A binder at this site on TrbM, a conjugal transfer protein from Enterobacterales, faces a mixed surface. Nonpolar side chains on short helices lie close to loops and charged groups, so it must cover greasy surface without stranding polar atoms away from water. The binder here is a nanobody. Every structure described is a model, and every gain, loss or tie is a computed estimate, not a measurement.

Target sequence: MNNKFLTALLMSILAFSSTYAVADDSDPSVINQSVDANDPCTVFLCMAGKVRGETPSECSGPNKTFFKIVKKKKGKFKPSQTFDARKAFLGNCPSADPKEVSKILSKFGKVR

Starting nanobody: QVQLVESGGGLVQAGDSLRVSCAGSGFYIGIYALGWFRQAPGKEREFVASISFNGIPNYADSVRGRFTISRDNAESMMYLQMNSLKPEDTAVYYCAAAFTASNRPMLPSEANYWGQGTQVTVSS

Computed backbone of the complex, before any changes:
Amino acid sequence: MNNKFLTALLMSILAFSSTYAVADDSDPSVINQSVDANDPCTVFLCMAGKVRGETPSECSGPNKTFFKIVKKKKGKFKPSQTFDARKAFLGNCPSADPKEVSKILSKFGKVR
Amino acid sequence: QVQLVESGGGLVQAGDSLRVSCAGSGFYIGIYALGWFRQAPGKEREFVASISFNGIPNYADSVRGRFTISRDNAESMMYLQMNSLKPEDTAVYYCAAAFTASNRPMLPSEANYWGQGTQVTVSS
Repeated sequence: MNNKFLTALLMSILAFSSTYAVADDSDPSVINQSVDANDPCTVFLCMAGKVRGETPSECSGPNKTFFKIVKKKKGKFKPSQTFDARKAFLGNCPSADPKEVSKILSKFGKVR
Repeated sequence: QVQLVESGGGLVQAGDSLRVSCAGSGFYIGIYALGWFRQAPGKEREFVASISFNGIPNYADSVRGRFTISRDNAESMMYLQMNSLKPEDTAVYYCAAAFTASNRPMLPSEANYWGQGTQVTVSS
């Protein structure tokens, strides 16, 4: 069909990708959009850092997500059910190293 | 002791390929974003490529389509495959590690650790 249409489509796709890849470091709102505090892999990274004493500010949200996972019965905190729920949440990150998940849960799995 | 050590630099001809490596020791690299930066004489250090902790790559426009970043967390390694090399790719190449969840290109200010660099020279 029309070569000019096909060429214009390819050019616009390439320009779009190139432009955003170069400009992202100058826009703080783009940084906030790329960090999902509820993403299991982000929570895993932040909690693996917390085991090691690393608490950078971008991990404040993901750390809260982990500790908000709490099981209670009639208002009473249930540590082993909380551990299981936190384990299941981190298990939604397929790239999380099981040895690192075990370290996180050993230290923080039953803690309010 | 945390260390990043680059290797695989050298002298090549324009159009050649070269693979540089970064070995991490003293820490678990799998929770770090990793990056390559380069510095030519008289110029500022510039971003080349980065790869997030969960494997999302980013490239500078000048290398996109020619360079490929990768990581091997089990071997504590990061790689940069450089194809179709040009004289303007001549620089000292540095690896960096940043503790960040960001999937965007790594900023130099985010890096917690830097390697000492490896020289890549591309002659015409």

Residues are numbered sequentially along each chain, not by an antibody scheme. Each mutant is made from the best design so far, called the parent, and compared with it.

## Leucine at 53

What does F53L do, given that the binder's Phe53, in CDR2, rests against the target's Cys41 and Leu45? The mutant ranks lower, and no reliable placement on the target emerges. Leucine is still hydrophobic, but it probably covers this helical surface less well than a broad ring.

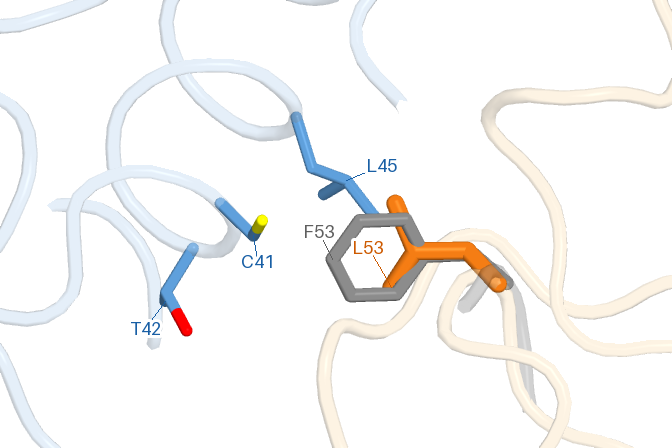
F53L beside the target's Cys41, Thr42 and Leu45, with the old side chain gray, the new one orange and target residues blue. Throughout, dashed lines are the polar contacts of just the one model drawn; the description keeps to bonds found in a majority of the models.

## Positions 32, 59 and 99

How do Y32K, Y59E and F99Y fare together? The binder's Tyr32 in CDR1 grazes the target's Glu54, and Tyr59 in CDR2 makes no lasting contact. Phe99 in CDR3 lies against the target's Leu45, Gly49, Pro56 and Cys59.

The combination is predicted to weaken binding, and its position is uncertain. A hydroxyl may be hard to bury at 99, but either new charge could also be responsible.

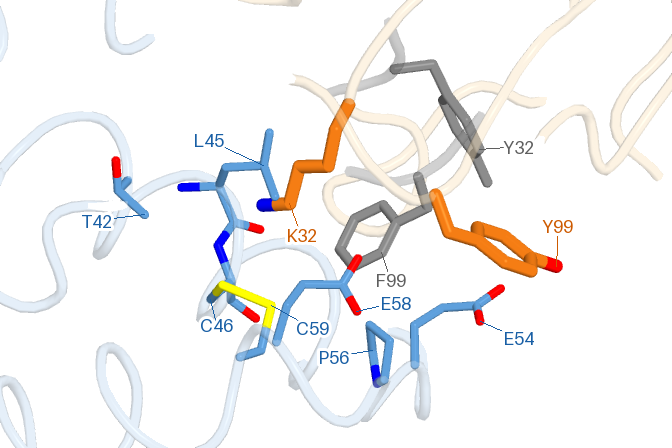
F99Y and Y32K near the target's Leu45, Glu54, Pro56 and Cys59.

## Histidine at 107

Does L107H matter, when the binder's Leu107 in CDR3 has no stable partner on the target? The prediction is essentially level, and the parent stays. The nanobody shifts, but His107 finds no partner either, which probably explains the tie.

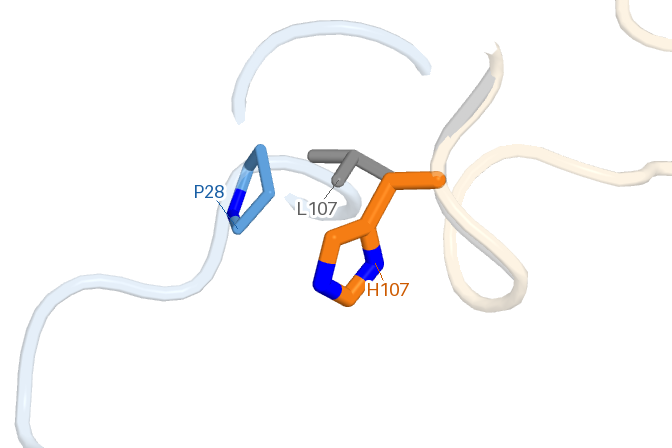
L107H, shown with the target's Pro28.

## Positions 54 and 107

What follows from N54F with L107E? The binder's Asn54 in CDR2 only brushes the target's Cys41 and Ser95, while Leu107 lies outside the interface.

The modelled interface deteriorates, leaving no trustworthy arrangement. Phenylalanine may be too bulky at 54 and cannot hydrogen-bond through its side chain, although the added glutamate could contribute.

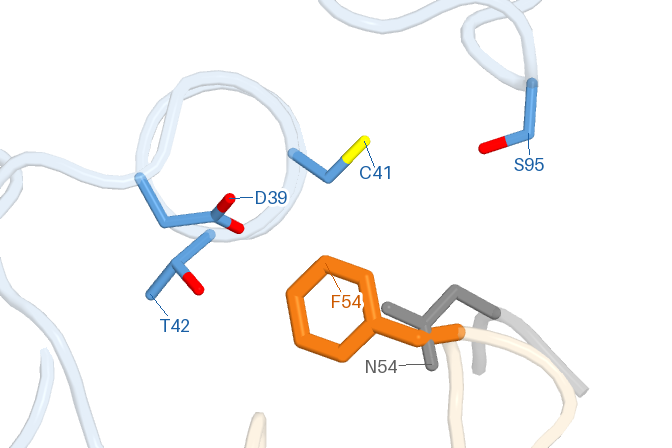
N54F near the target's Asp39, Cys41, Thr42 and Ser95.

## Positions 99 and 100

What happens with F99H and T100L in CDR3? The binder's Phe99 covers the target's Leu45, Gly49, Pro56 and Cys59, and Thr100 lightly touches Leu45 and Glu58.

The mutant ranks about even with the parent and is not kept. In a shifted position, His99 packs against the target's Cys46 and Cys59, while Leu100 just reaches Leu45. Histidine's flat ring may stand in for phenylalanine, though the two changes could be offsetting each other.

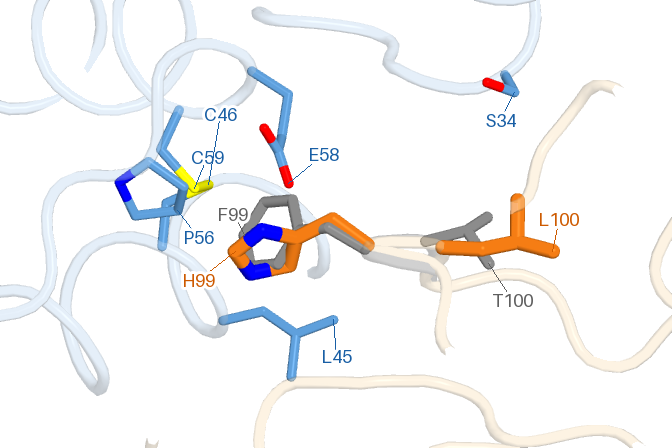
F99H and T100L with the target's Leu45, Cys46, Pro56 and Cys59.

## Positions 28, 99 and 105

Where do Y28P, F99N and P105L lead? The binder's Tyr28 in CDR1 leans on the target's Glu100, Phe99 sits on the patch around Leu45 and Pro56, and Pro105 in CDR3 has no regular contact.

This mutant comes out behind in the prediction, with no dependable placement. Two contacting rings are gone, and adding one proline while removing another may reshape the loops. These effects cannot be separated.

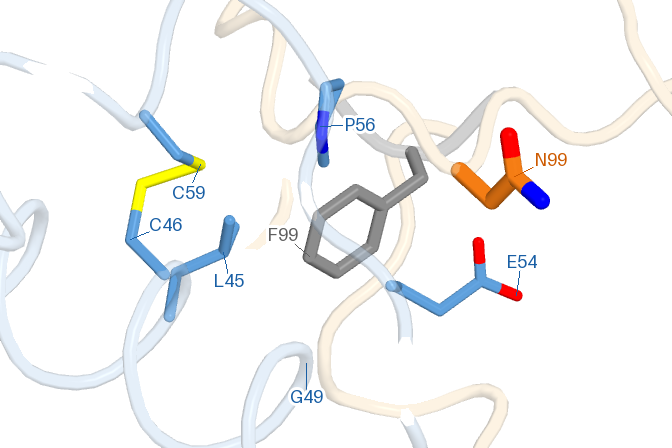
F99N among the target's Leu45, Gly49, Pro56 and Cys59.

## Glutamine at 107

What about L107Q, another change to the binder leucine that makes no steady contact? The ranking hardly moves, so the parent is retained. The nanobody shifts, and Gln107 also stays off the target. Position 107 appears to tolerate neutral polar side chains.

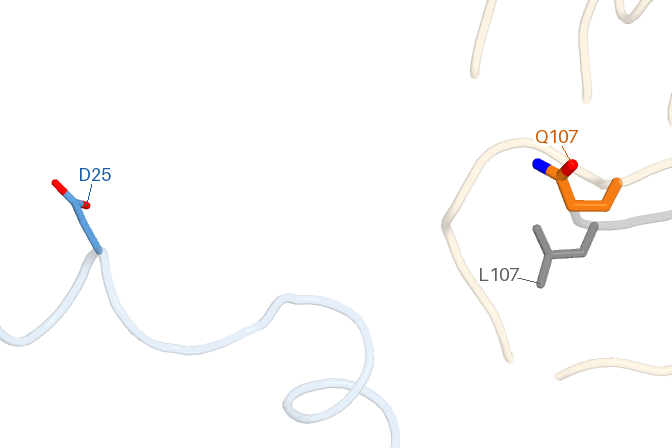
L107Q, shown with the target's Asp25.

## Positions 31 and 103

How does the design respond to I31V and N103I? The binder's Ile31 in CDR1 packs against the target's Leu45 and Ala48, whereas Asn103 in CDR3 has no lasting partner.

The pair is expected to hurt, and the model cannot place the mutant confidently. Valine is one carbon smaller and may leave a gap against the helix, but the change at 103 is not ruled out.

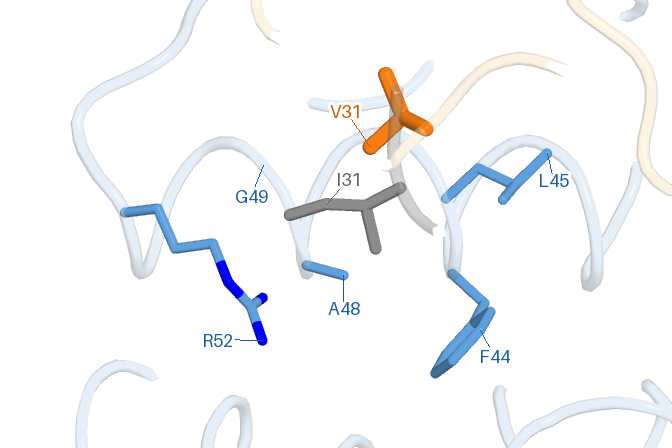
I31V facing the target's Leu45, Ala48 and Gly49.

## Positions 28 and 99

What is the effect of Y28L with F99S? The binder's Tyr28 meets the target's Glu100, and Phe99 spans Leu45, Gly49, Pro56 and Cys59.

The mutant ranks lower and has no well-defined position. Serine is probably too small and polar to cover what Phe99 does, and losing the tyrosine may add to the cost.

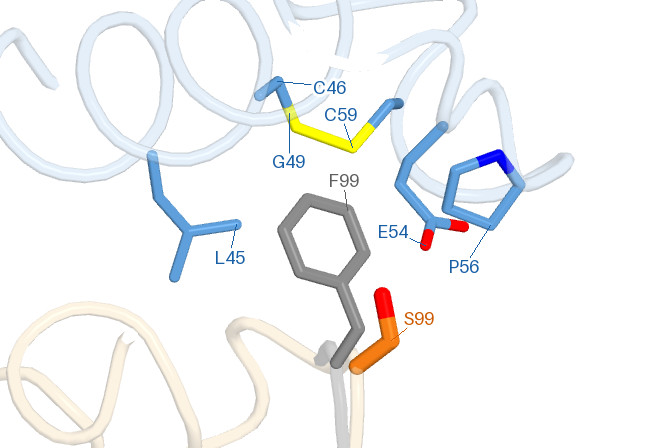
F99S with the target's Leu45, Gly49, Pro56 and Cys59.

## Positions 53, 107 and 108

What do F53W, L107S and P108E do together? The binder's Phe53 contacts the target's Cys41 and Leu45, while Leu107 and Pro108 in CDR3 hold no steady contacts.

The modelled interface improves, and this mutant becomes the parent. With the nanobody shifted, Trp53 keeps the old partners and also reaches the target's Phe44 and Ser95. Ser107 and Glu108 remain outside the interface. Tryptophan's wider ring is a plausible cause, though it is never tested alone.

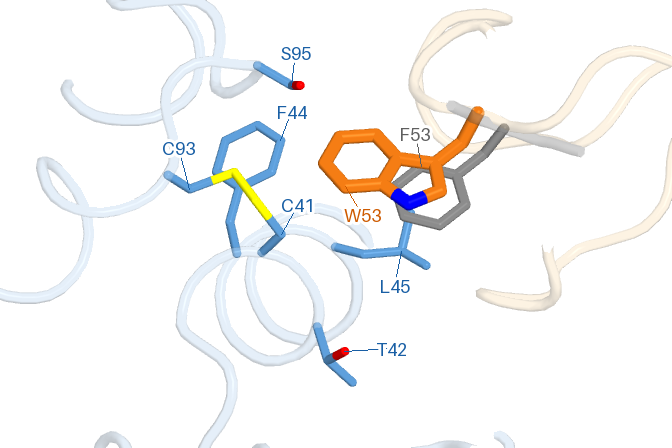
F53W against the target's Cys41, Phe44, Leu45 and Ser95.

## Positions 106 and 111

What comes of M106I and A111I, when neither Met106 nor Ala111 in the binder's CDR3 consistently touches the target? The mutant comes out far ahead in the prediction, and both changes are carried forward.

Neither isoleucine makes a steady contact. However, the nanobody shifts, its Ile31 gains packing against the target's Gly49, and its Asn112 forms a hydrogen bond to the target's Glu58. The branched side chains may settle CDR3 into a more suitable shape, an indirect effect that the contacts cannot confirm.

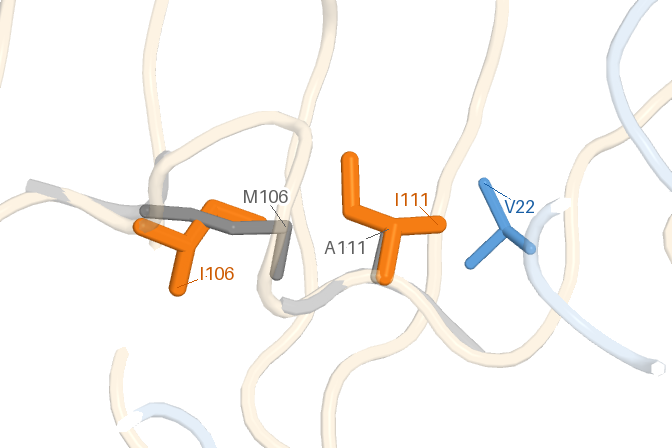
A111I and M106I, shown with the target's Val22.

## Positions 28, 101 and 109

How does this parent take Y28M, A101T and S109N? Its Tyr28 now packs against the target's Arg52 and makes a backbone hydrogen bond with Glu54. In CDR3, Ala101 sits against the target's Cys41 and Thr42, and Ser109 grazes Asn32.

The modelled interface deteriorates sharply, with no credible placement. Methionine lacks a flat face to lay against arginine, and threonine may crowd the space alanine fills. Any of the three changes could be involved.

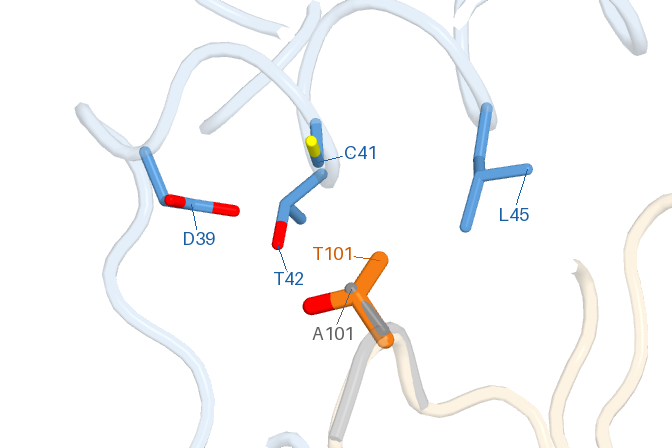
A101T near the target's Cys41, Thr42 and Leu45.

## Aspartate at 54

What does N54D do, now that the binder's Asn54 packs against the target's Ser95 and hydrogen-bonds to it? It is predicted to strengthen binding greatly, and the mutant becomes the parent.

Asp54 keeps both interactions, and a shift brings the binder's Ile31 onto the target's Pro56. Aspartate is nearly the same shape as asparagine, and its charged carboxylate may accept a stronger hydrogen bond. The contacts alone do not account for so large a gain.

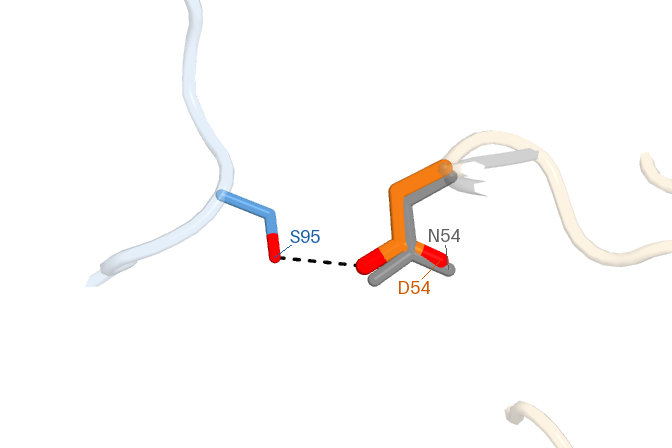
N54D beside the target's Ser95.

## Aspartate at 27

What happens with F27D, where the binder's Phe27 in CDR1 only skims the target's Glu54? The mutant ranks far lower.

The nanobody adopts a different pose, in which Asp27 packs against the target's Pro56 and Ser57 and hydrogen-bonds to Ser57, including its backbone. It also lies near the like charge of Glu58. Repulsion may outweigh the new bonds, or the phenylalanine may have been supporting CDR1.

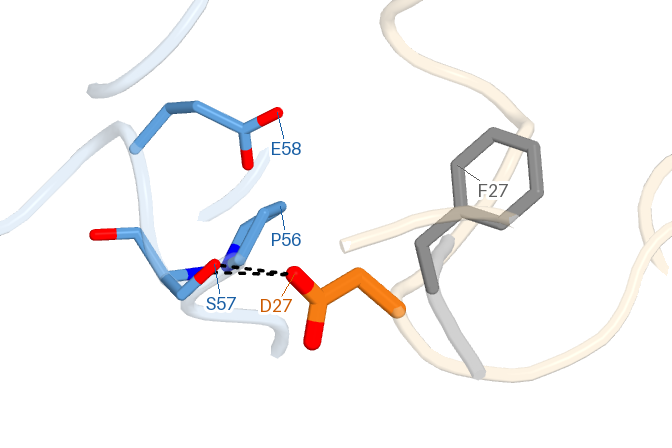
F27D with the target's Pro56, Ser57 and Glu58.

## Serine at 53

How does W53S fare, with the binder's Trp53 now lying across the target's Cys41, Phe44, Leu45, Cys93 and Ser95? It is expected to hurt badly, and no convincing complex forms in the model. Serine probably leaves this largely nonpolar surface uncovered. Together with F53L, this single change argues for a large aromatic ring here.

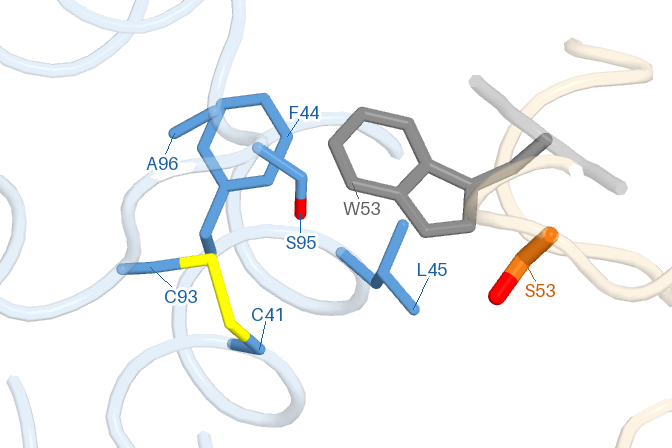
W53S facing the target's Cys41, Phe44, Leu45, Cys93 and Ser95.

## Positions 30, 31 and 53

What results from G30I, I31M and W53Q? The binder's Gly30 in CDR1 brushes the target's Leu45, Ile31 packs against Leu45, Ala48, Gly49 and Pro56, and Trp53 covers the surface around Phe44.

The mutant falls far behind in the prediction and cannot be placed reliably. Losing the ring at 53 is a likely cause, given W53S, but added bulk at 30 and a more flexible chain at 31 may also count.

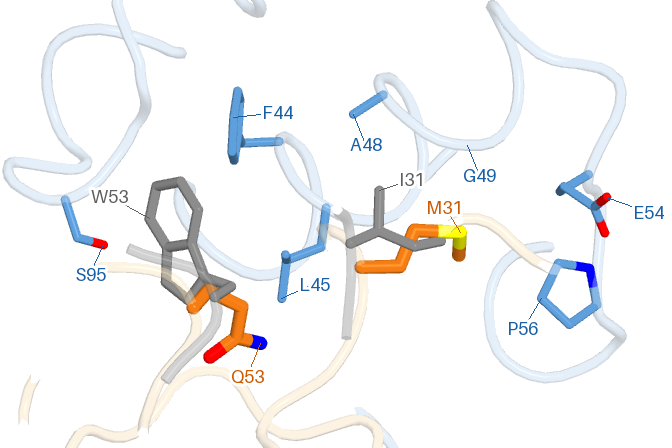
I31M and W53Q near the target's Phe44, Leu45, Ala48, Pro56 and Ser95.

## Positions 32 and 54

What do Y32V and D54R bring? The binder's Tyr32 just touches the target's Pro56, and Asp54 packs against and hydrogen-bonds to Ser95.

The pair is predicted to weaken binding severely. The nanobody sits differently: Val32 has no steady contact, and Arg54 bonds to the backbone of the target's Ile31 and Gln33. A long, positive side chain probably cannot reproduce the short link to Ser95, though the lost tyrosine may matter too.

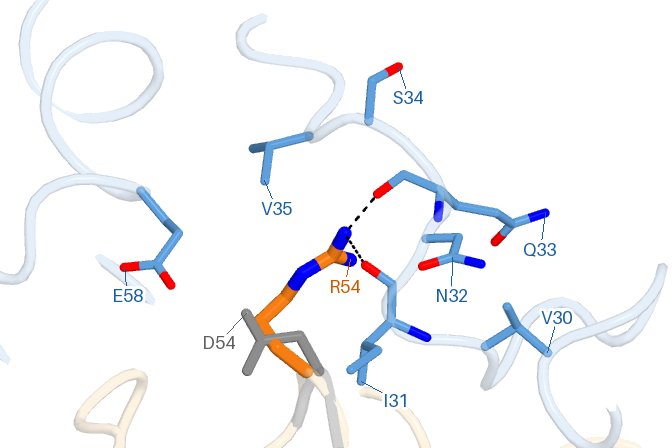
D54R with the target's Ile31 and Gln33.

## What the predictions favor

The best design is the N54D mutant, which also carries F53W, M106I, L107S, P108E and A111I. It ranks far above the start, and its interface is modelled with confidence.

Final nanobody: QVQLVESGGGLVQAGDSLRVSCAGSGFYIGIYALGWFRQAPGKEREFVASISWDGIPNYADSVRGRFTISRDNAESMMYLQMNSLKPEDTAVYYCAAAFTASNRPISESEINYWGQGTQVTVSS

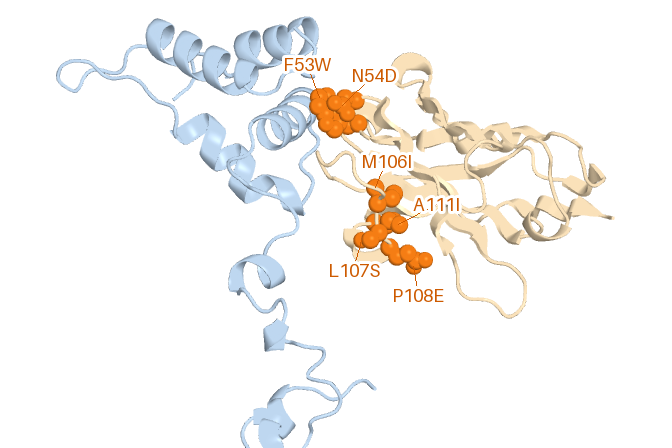
The final complex, with the target pale blue, the binder pale orange and side chains that differ from the start as orange spheres.

The predictions favor hydrophobic cover around the target's Leu45, shared by binder positions 31, 53 and 99. Position 53 wants a broad aromatic ring, with tryptophan extending to the target's Phe44 and Cys93. Isoleucine at 31 fits against Ala48, Gly49 and Pro56. Phenylalanine at 99 reaches Val35, Cys46, Pro56, Glu58 and Cys59, and histidine may be tolerated there. The best design also keeps a small Ala101 against Cys41 and Tyr28 against Arg52. Evidence for 28, 31, 99 and 101 comes only from combined changes.

Around this core, the models favor short polar links, from the binder's Asp54 to the target's Ser95 and from Asn112 to Glu58. They also favor the isoleucine pair at 106 and 111, despite its lack of steady contact, while 107 seems permissive. They advise against a smaller side chain at 53 or aspartate at 27 and, less certainly, against small polar residues at 99 or bulky or positive ones at 54.